# Engineering a nanobody against a putative pterin-4-alpha-carbinolamine dehydratase

The target was a putative pterin-4-alpha-carbinolamine dehydratase: MMSLTEKKCVPCEGGVPTIQGQEIENYTCQLKSKWTVVEEKLLRREFTFPDFVTALAFVNKVGAIAEEEGHHPDLHLSYGKVVVELWTHAIQGLSENDFIVAAKIDALGF

The starting nanobody, numbered sequentially along its chain, was: QVQLVESGGGLVQAGGSLRLSCAASGLTVSDFSMAWFRRAPGKEREFVAAITRYTGRIYYADSVKGRFTISRDHAKNTVSLQMNSLRPEDTAVYYCAAALYISRLGDGIRLYGVYWGQGTRVTVSA

The predicted pose of the binder on its target:
């Protein structure tokens, strides 16, 4: 069985069904940290840090992962806080890519 | 002083194999995305292969998929390119690169914060 961190993001074409219902839980059970699933449409997680420079460093690591996979979250950086949101624009909801990137962010150990 | 030194280039007949090596000093290969690019006579430098820093994902140019293999050796602080089933169109100067960031733009790979080696020449004869 291949873990989410071992999987690779692939381009997601429009018209493909979103991940919904029980399938969401099959993915979220593999995530090491608490991600919130919002309306079965996106993943969200808030990360807290002691200051801006450490939050910014986290943003840069997440950005590098996103560029490496070709799948990008929305990132909201403020002093001591980063909110990460993952969803797939082409299908207006959740794809496997969203869970793969979430798992790879979890692997950074924050 | 950061330095990337390529080796292993030379003359080889079509169908043959070569293994290129890139030795790094002044940086640790695991702290960077590592890549190979090449420049054929009269052409611009083009992407060949990369291995990514954080995810370990490997990318190849379509023209080399199945024939070339990129790898890195953390203990020796090197990155290598095994080139099999060589063709005359593989003739080029091959450059090792170390990048802070790597992104996929369309059919290409773009590097940011890049150190380049001096290159090693590969000539593939018919």
């Amino acid at each position: 069985m291949m873990s989410l961190t071992e999987k690779k993001c692939v381009p997601c074409e429009g018209g493909v069904p979103t991940i919904q219902g029980q399938e969401i839980e099959n993915y979220t059970c593999q995530l090491k940290s608490k991600w919130t699933v919002v309306e079965e449409k996106l993943l969200r997680r808030e990360f807290t840090f002691p200051d801006f420079v450490t939050a910014l460093a986290f943003v840069n690591k997440v950005g590098a992962i996103a560029e490496e996979e070709g799948h990008h979250p929305d990132l909201h950086l403020s002093y001591g806080k980063v909110v990460v949101e993952l969803w797939t624009h082409a299908i207006q909801g959740l794809s496997e890519n969203d869970f793969i990137v979430a798992a790879k962010i979890d692997a950074l150990g924050f | 002083q950061v330095q990337l030194v390529e080796s292993g280039g030379g003359l080889v007949q079509a169908g043959g194999s070569l293994r290129l090596s890139c030795a790094a000093s002044g940086l640790t290969v695991s702290d960077f995305s590592m890549a190979w690019f090449r420049r054929a006579p009269g052409k611009e430098r083009e992407f060949v292969a990369a291995i990514t820093r954080y995810t370990g994902r490997i990318y190849y140019a379509d023209s080399v998929k199945g024939r070339f293999t990129i790898s890195r050796d953390h203990a020796k602080n090197t990155v290598s390119l095994q080139m099999n089933s060589l063709r005359p169109e593989d003739t080029a100067v091959y450059y090792c690169a170390a990048a802070l960031y790597i992104s996929r733009l369309g059919d290409g790979i773009r590097l940011y914060g890049v150190y380049w080696g001096q290159g090693t020449r590969v000539t593939v004869s018919a």

All structures and binding outcomes described here were predicted by computation, not measured.

## Step 1. Y101F

When Y101F was introduced into CDR3, the predicted complex was about as tight as before, and the starting design remained the parent, the best design so far. Both rings packed against the target's helical Ala64, suggesting that the tyrosine hydroxyl contributed little in this setting.

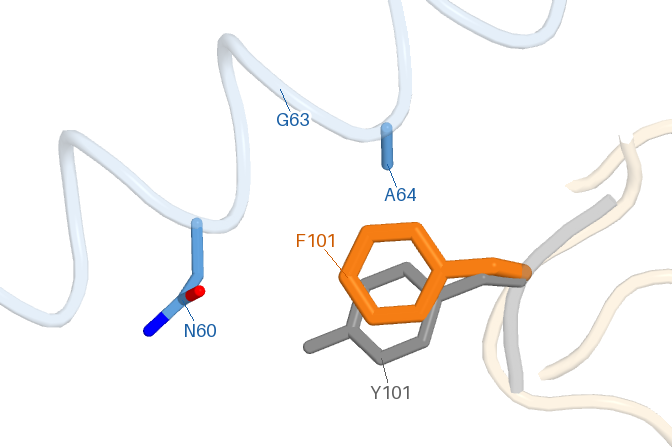
Y101F beside target Asn60, Gly63 and Ala64, with the old side chain gray, the new one orange and target residues blue. These views use one predicted model apiece and draw its polar contacts as dashes; a bond that most other predictions lack is treated as absent in the text.

## Step 2. S103Q

The modelled interface after S103Q was far less stable. Ser103 in CDR3 had rested against target Glu67, whereas the glutamine variant could not be placed reliably. The longer side chain may not have fitted so close to the helix.

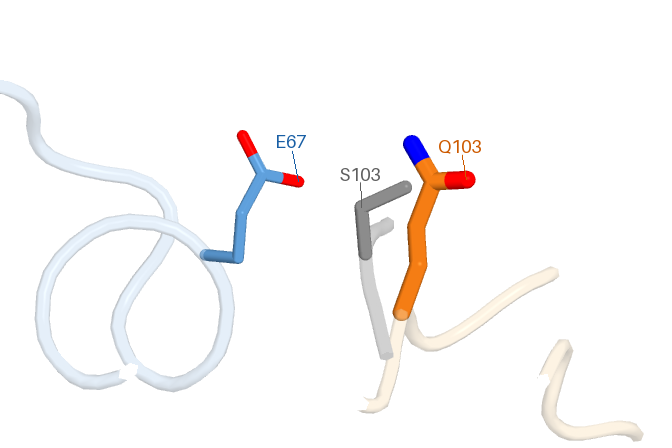
S103Q beside target Glu67.

## Step 3. R104P and G108R

Predicted affinity following R104P and G108R in CDR3 turned out higher, and this variant became the parent. Arg104 had only grazed target Glu67, but Pro104 packed against Glu68. Binder position 108 made no lasting contact before or after.

Elsewhere, binder Tyr101 gained a hydrogen bond to target Asn60, and binder Arg57 exchanged hydrogen bonds to the target backbone at Cys9 and Glu69 for one at Lys7. Proline may have stiffened the loop in a useful shape, although neither mutation was tested alone.

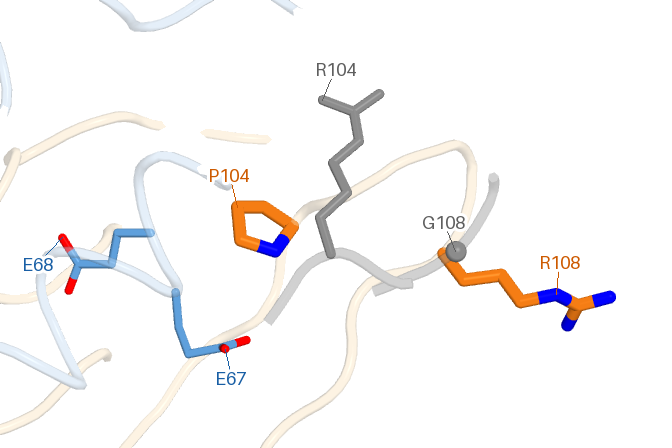
R104P and G108R, with target Glu67 and Glu68.

## Step 4. P104L and G106R

The binder bearing P104L and G106R underperformed the parent in the predictions. Proline's packing gave way to glancing contacts between Leu104 and target Glu67, Glu68 and Gly70, while binder position 106 remained without a steady partner. A larger hydrophobic residue apparently could not substitute for the compact ring, though Arg106 may have shared the blame.

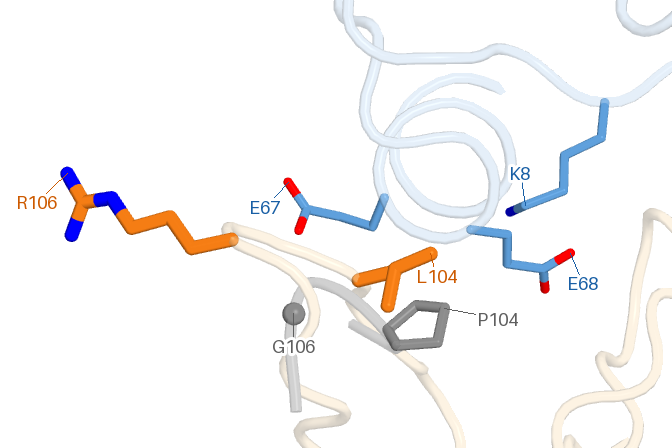
P104L and G106R, with target Lys8, Glu67 and Glu68.

## Step 5. S33N, T52Y, I102T and L105H

When S33N, T52Y, I102T and L105H were introduced, the predicted complex was far weaker, with no dependable binding geometry. Binder Thr52 and Ile102 had both packed against target Glu68, while Ser33 and Leu105 had scarcely reached the target. Added bulk at 52 and lost hydrocarbon at 102 were both possible causes.

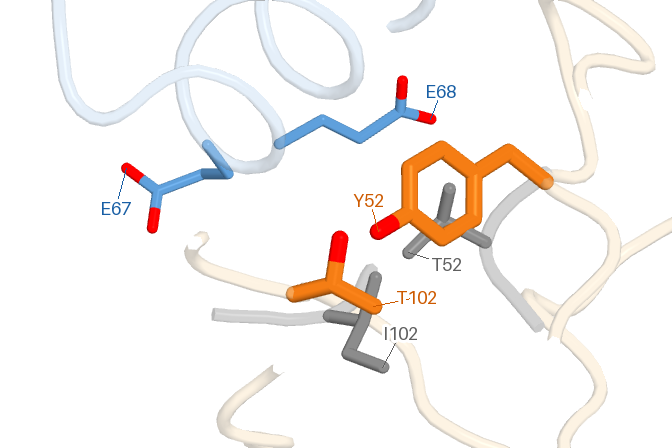
I102T and T52Y, with target Glu67 and Glu68.

## Step 6. Y54W and T55N

The interface after Y54W and T55N in CDR2 was predicted to be far less stable, and its arrangement became uncertain. Binder Tyr54 had lain across target Lys61, Ala64, Ile65, Glu68 and Leu108. Its neighbor Thr55 had hydrogen-bonded to Glu68 through both backbone and side chain. A larger ring, or an amide replacing the threonine hydroxyl, could have spoiled this close fit.

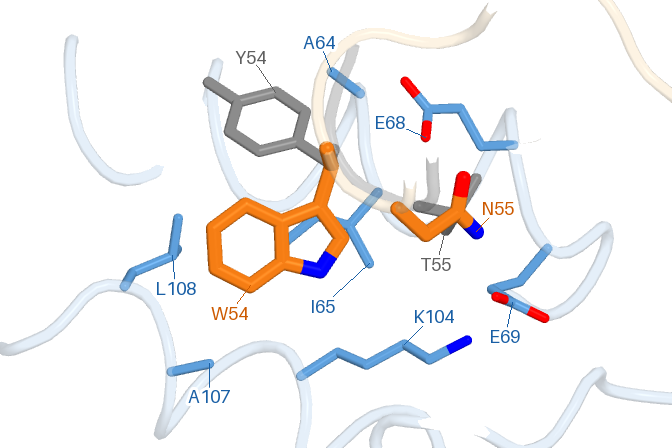
Y54W and T55N laid onto the parent's pose, with target Ala64, Ile65, Glu68 and Leu108 among the residues drawn.

## Step 7. Y101F

Computed affinity following Y101F, now made alongside Pro104 and Arg108, turned out higher, and the mutation was carried forward. Tyr101 had hydrogen-bonded to target Asn60 and packed against Gly63 and Ala64; Phe101 packed against all three. Small helical residues leave a shallow surface that may suit a nonpolar ring. The same mutation had been neutral in step 1, so its value depended on the surrounding sequence.

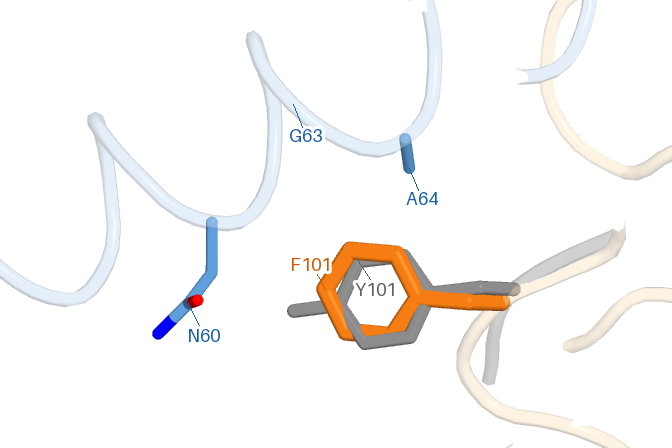
Y101F beside target Asn60, Gly63 and Ala64.

## Step 8. R53A

The binder bearing R53A was predicted to underperform the parent. Arg53 in CDR2 had hydrogen-bonded through its backbone to target Glu68, while Ala53 kept no steady contact. Alanine has the same backbone groups, so the side chain probably mattered indirectly, perhaps by positioning the loop.

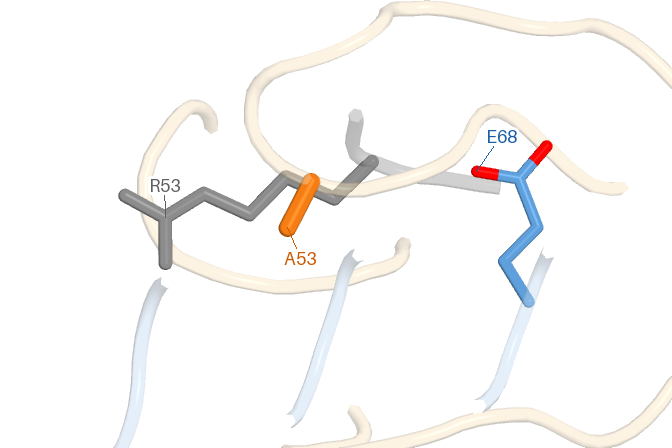
R53A, with target Glu68.

## Step 9. I102L

When I102L was introduced, the modelled complex was weaker. Ile102 in CDR3 had packed against target Glu68, but leucine only brushed Glu67 and Glu68. Because the two residues are isomers, the result pointed to shape: branching next to the backbone seemed to fit better.

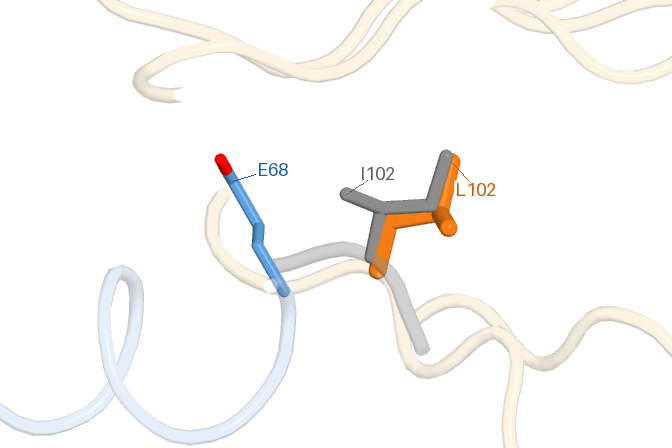
I102L beside target Glu68.

## Step 10. S33Y, R53N, T55N and P104K

The computed interface after S33Y, R53N, T55N and P104K was far less stable, and no convincing placement emerged. All four original residues, spread over the three CDRs, had touched target Glu68: Ser33 lightly, Arg53 and Thr55 by hydrogen bonds, and Pro104 by packing. The mutations likely disturbed its surroundings, but their effects could not be separated.

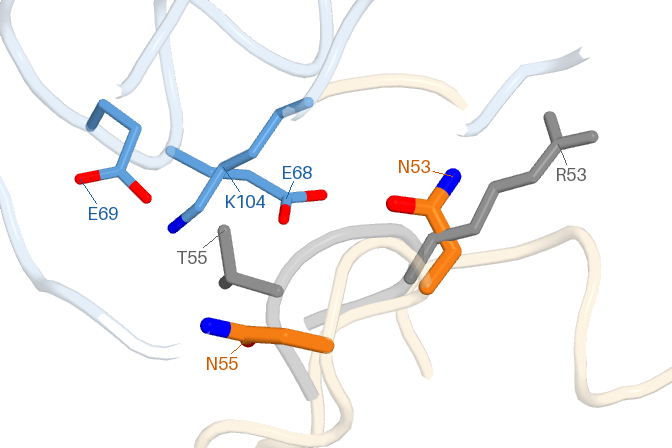
T55N and R53N laid onto the parent's pose, with target Glu68, Glu69 and Lys104.

## Step 11. F101M and P104V

Predicted affinity following F101M and P104V turned out far lower. Binder Met101 kept contact with target Ala64 and reached Glu67, but lost the ring's packing against Asn60 and Gly63. Binder Val104 formed a backbone-to-backbone hydrogen bond with Glu67 in place of proline's contact with Glu68. The new contacts apparently did not compensate for removing two rigid rings.

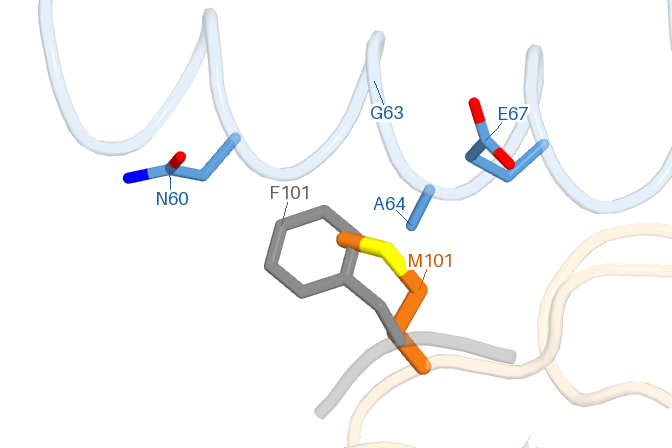
F101M, with target Asn60, Gly63, Ala64 and Glu67.

## Step 12. T52H

The binder bearing T52H fell far below the parent in predicted binding and found no well-defined position on the target. Thr52 in CDR2 had sat against target Glu68, where an imidazole ring was probably too bulky. This reading also fitted the tyrosine tried in step 5.

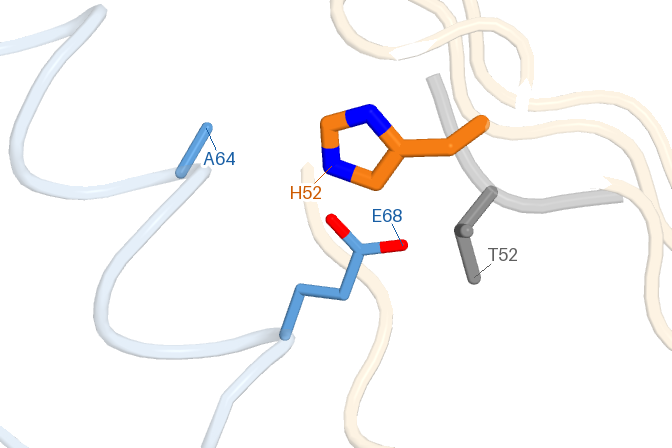
T52H, with target Ala64 and Glu68.

## Step 13. F32Y, T52A, R53A and Y112R

When F32Y, T52A, R53A and Y112R were introduced, the predicted complex was tighter, and all four passed into the new parent. Binder positions 32 in CDR1 and 112 in CDR3 had no steady target contact in either form. Ala52 only skimmed target Glu68, and binder residues 53 to 55 lost their backbone hydrogen bonds to it. In exchange, binder Tyr59 hydrogen-bonded to Glu68 and packed against it, and Thr55 regained its packing there.

A smaller residue at 52 may have let the glutamate settle differently. R53A alone had been harmful in step 8, so its companions apparently offset or altered its effect.

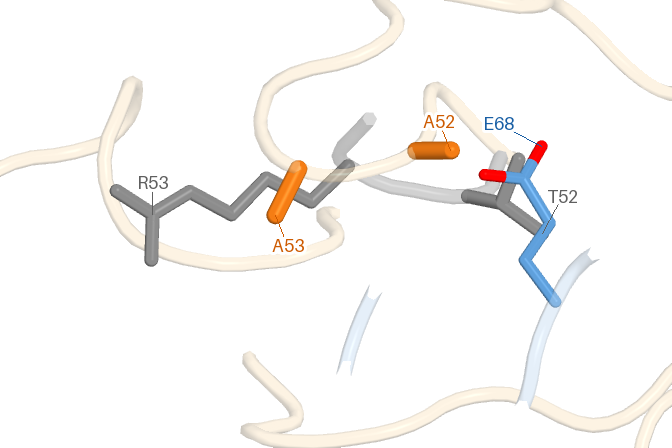
T52A and R53A, with target Glu68.

## Step 14. R57Y, Y59R, S103H and P104H

The modelled interface after R57Y, Y59R, S103H and P104H was far less stable, with no trustworthy arrangement. In the parent, Arg57 had leaned on target Lys8, Ser103 had hydrogen-bonded to target Glu67, and Tyr59 and Pro104 had held Glu68. Replacing partners of both glutamates at once may have explained the loss.

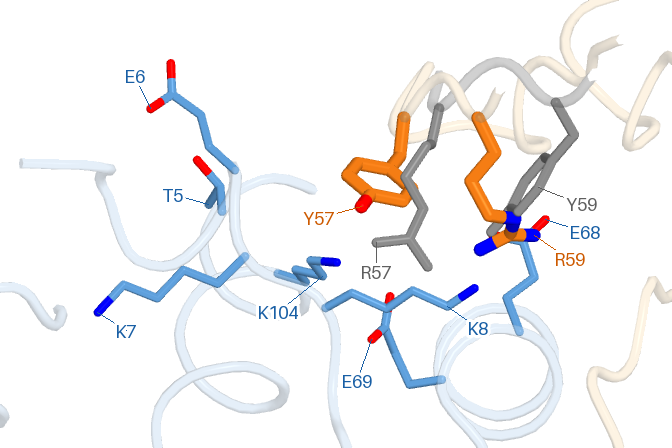
R57Y and Y59R, with target residues including Lys7, Lys8, Glu68, Glu69 and Lys104.

## Step 15. Y54H and T55P

Computed affinity following Y54H and T55P turned out far lower. Binder Tyr54 had covered target Lys61, Ala64 and Leu108, but histidine retained only Leu108. Binder Pro55, lacking a hydroxyl, lost the hydrogen bond to Glu68 and merely grazed target Thr5 and Lys104. A new salt bridge from binder Asp31 to target Lys61 was seemingly insufficient compensation.

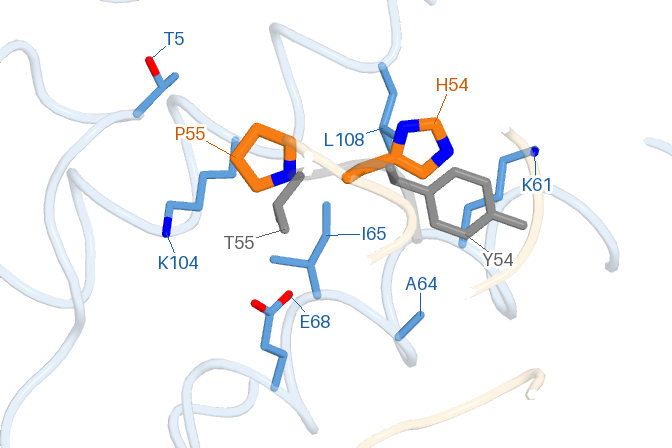
Y54H and T55P, with target residues including Lys61, Ala64, Glu68 and Leu108.

## Step 16. R57K, Y59V, F101Y and I102L

The binder bearing R57K, Y59V, F101Y and I102L greatly underperformed the parent in the predictions and could not be positioned with confidence. Lysine preserved the charge at 57, but valine could not reproduce Tyr59's hydrogen bond to target Glu68. Tyr101 and Leu102 had each been the poorer choice in steps 7 and 9, so several penalties may have accumulated.

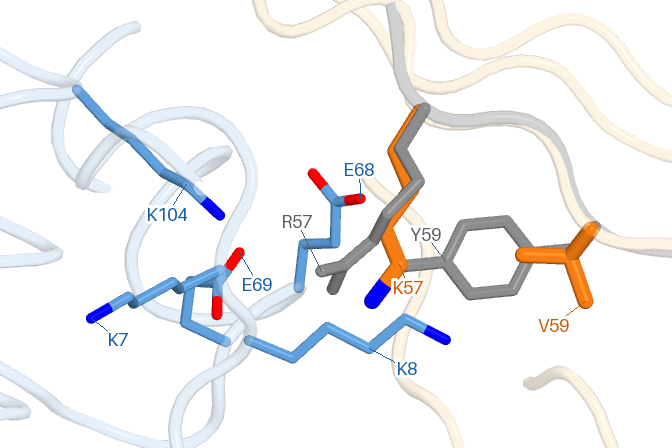
R57K and Y59V laid onto the parent's pose, with target Lys7, Lys8, Glu68, Glu69 and Lys104.

## Step 17. Y54E, Y59H, F101H and P104R

When Y54E, Y59H, F101H and P104R were introduced, the computed complex was far weaker and its geometry unresolved. Three aromatic residues and a proline, all packed against the target's helical surface, had become more polar or charged. The loss plausibly reflected poorer packing around target Ala64 and Glu68.

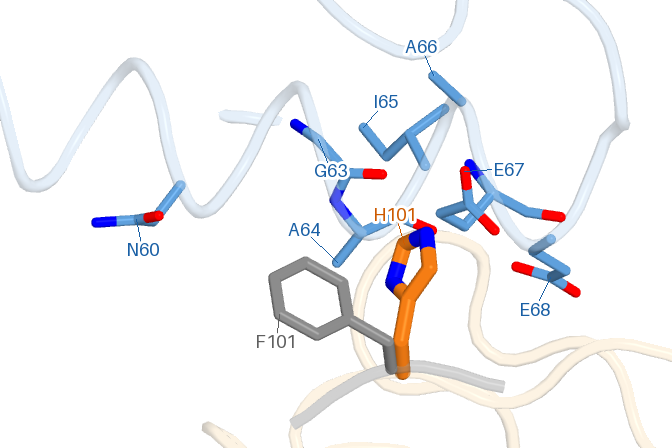
F101H laid onto the parent's pose, with target Asn60 and Gly63 through Glu68.

## Step 18. R57Y

The interface after R57Y was predicted to be about as stable as before, and the parent was retained. Tyrosine kept the contact with target Lys8, removed a positive charge near target Lys104, and hydrogen-bonded to that lysine, Glu69 and the backbone of Lys7. Binder Ala53 and Tyr54 gained backbone hydrogen bonds to target Glu68, but Tyr59 lost its hold on it. Gains and losses may have cancelled.

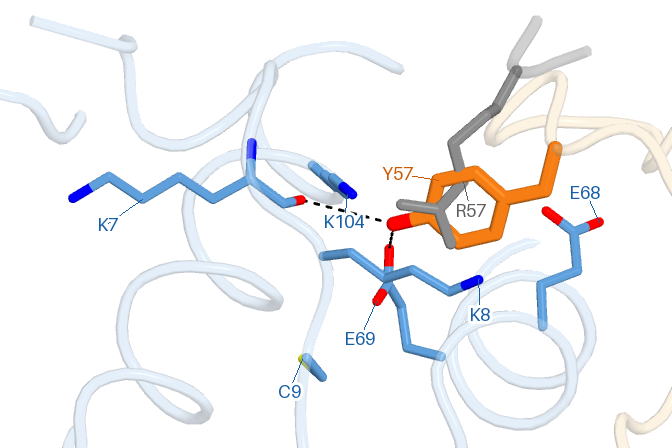
R57Y, with target Lys7, Lys8, Cys9, Glu68, Glu69 and Lys104.

## Step 19. F101Y and P104L

Predicted affinity following F101Y and P104L turned out lower. Binder Tyr101 still met target Ala64 and Glu67 but no longer Gly63, and Leu104 packed against target Lys8 rather than Glu68. Either change could have loosened the fit of CDR3 along the helix.

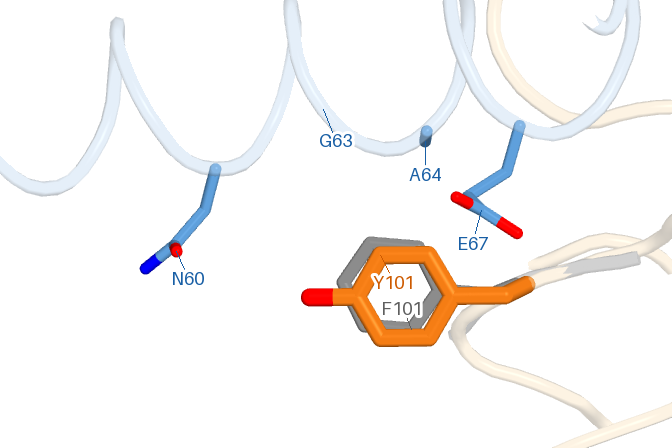
F101Y, with target Asn60, Gly63, Ala64 and Glu67.

## The resulting design

The best design was that of step 13, carrying F32Y, T52A, R53A, Y101F, R104P, G108R and Y112R. It was predicted to bind far better than the starting nanobody, with a confidently modelled interface.

Its sequence was: QVQLVESGGGLVQAGGSLRLSCAASGLTVSDYSMAWFRRAPGKEREFVAAIAAYTGRIYYADSVKGRFTISRDHAKNTVSLQMNSLRPEDTAVYYCAAALFISPLGDRIRLRGVYWGQGTRVTVSA

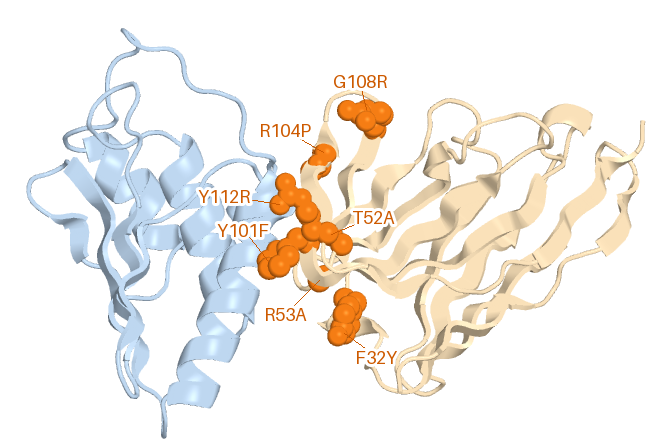
The whole final complex, with the target pale blue, the binder pale orange and side chains that differ from the start as orange spheres.

## What the target wants from a binder

The predictions favored surrounding target Glu68 with uncharged binder residues: hydroxyl-bearing Thr55 and Tyr59 for hydrogen bonds, beta-branched Ile102 for packing and a backbone hydrogen bond, and compact Pro104 for packing. Small, polar Ser103 suited the neighboring target Glu67. They also favored aromatic rings around target Ala64, with binder Tyr54 extending to Lys61 and Leu108, and Phe101 covering Gly63 and Glu67. Binder position 57 accepted either arginine or tyrosine, and position 52 accommodated the small threonine or alanine.

The predictions disfavored bulk at binder positions 52 and 103, and leucine at 102. Every variant that replaced Tyr54, Thr55, Tyr59 or Pro104 also fared worse, although these residues were only replaced in combination with others.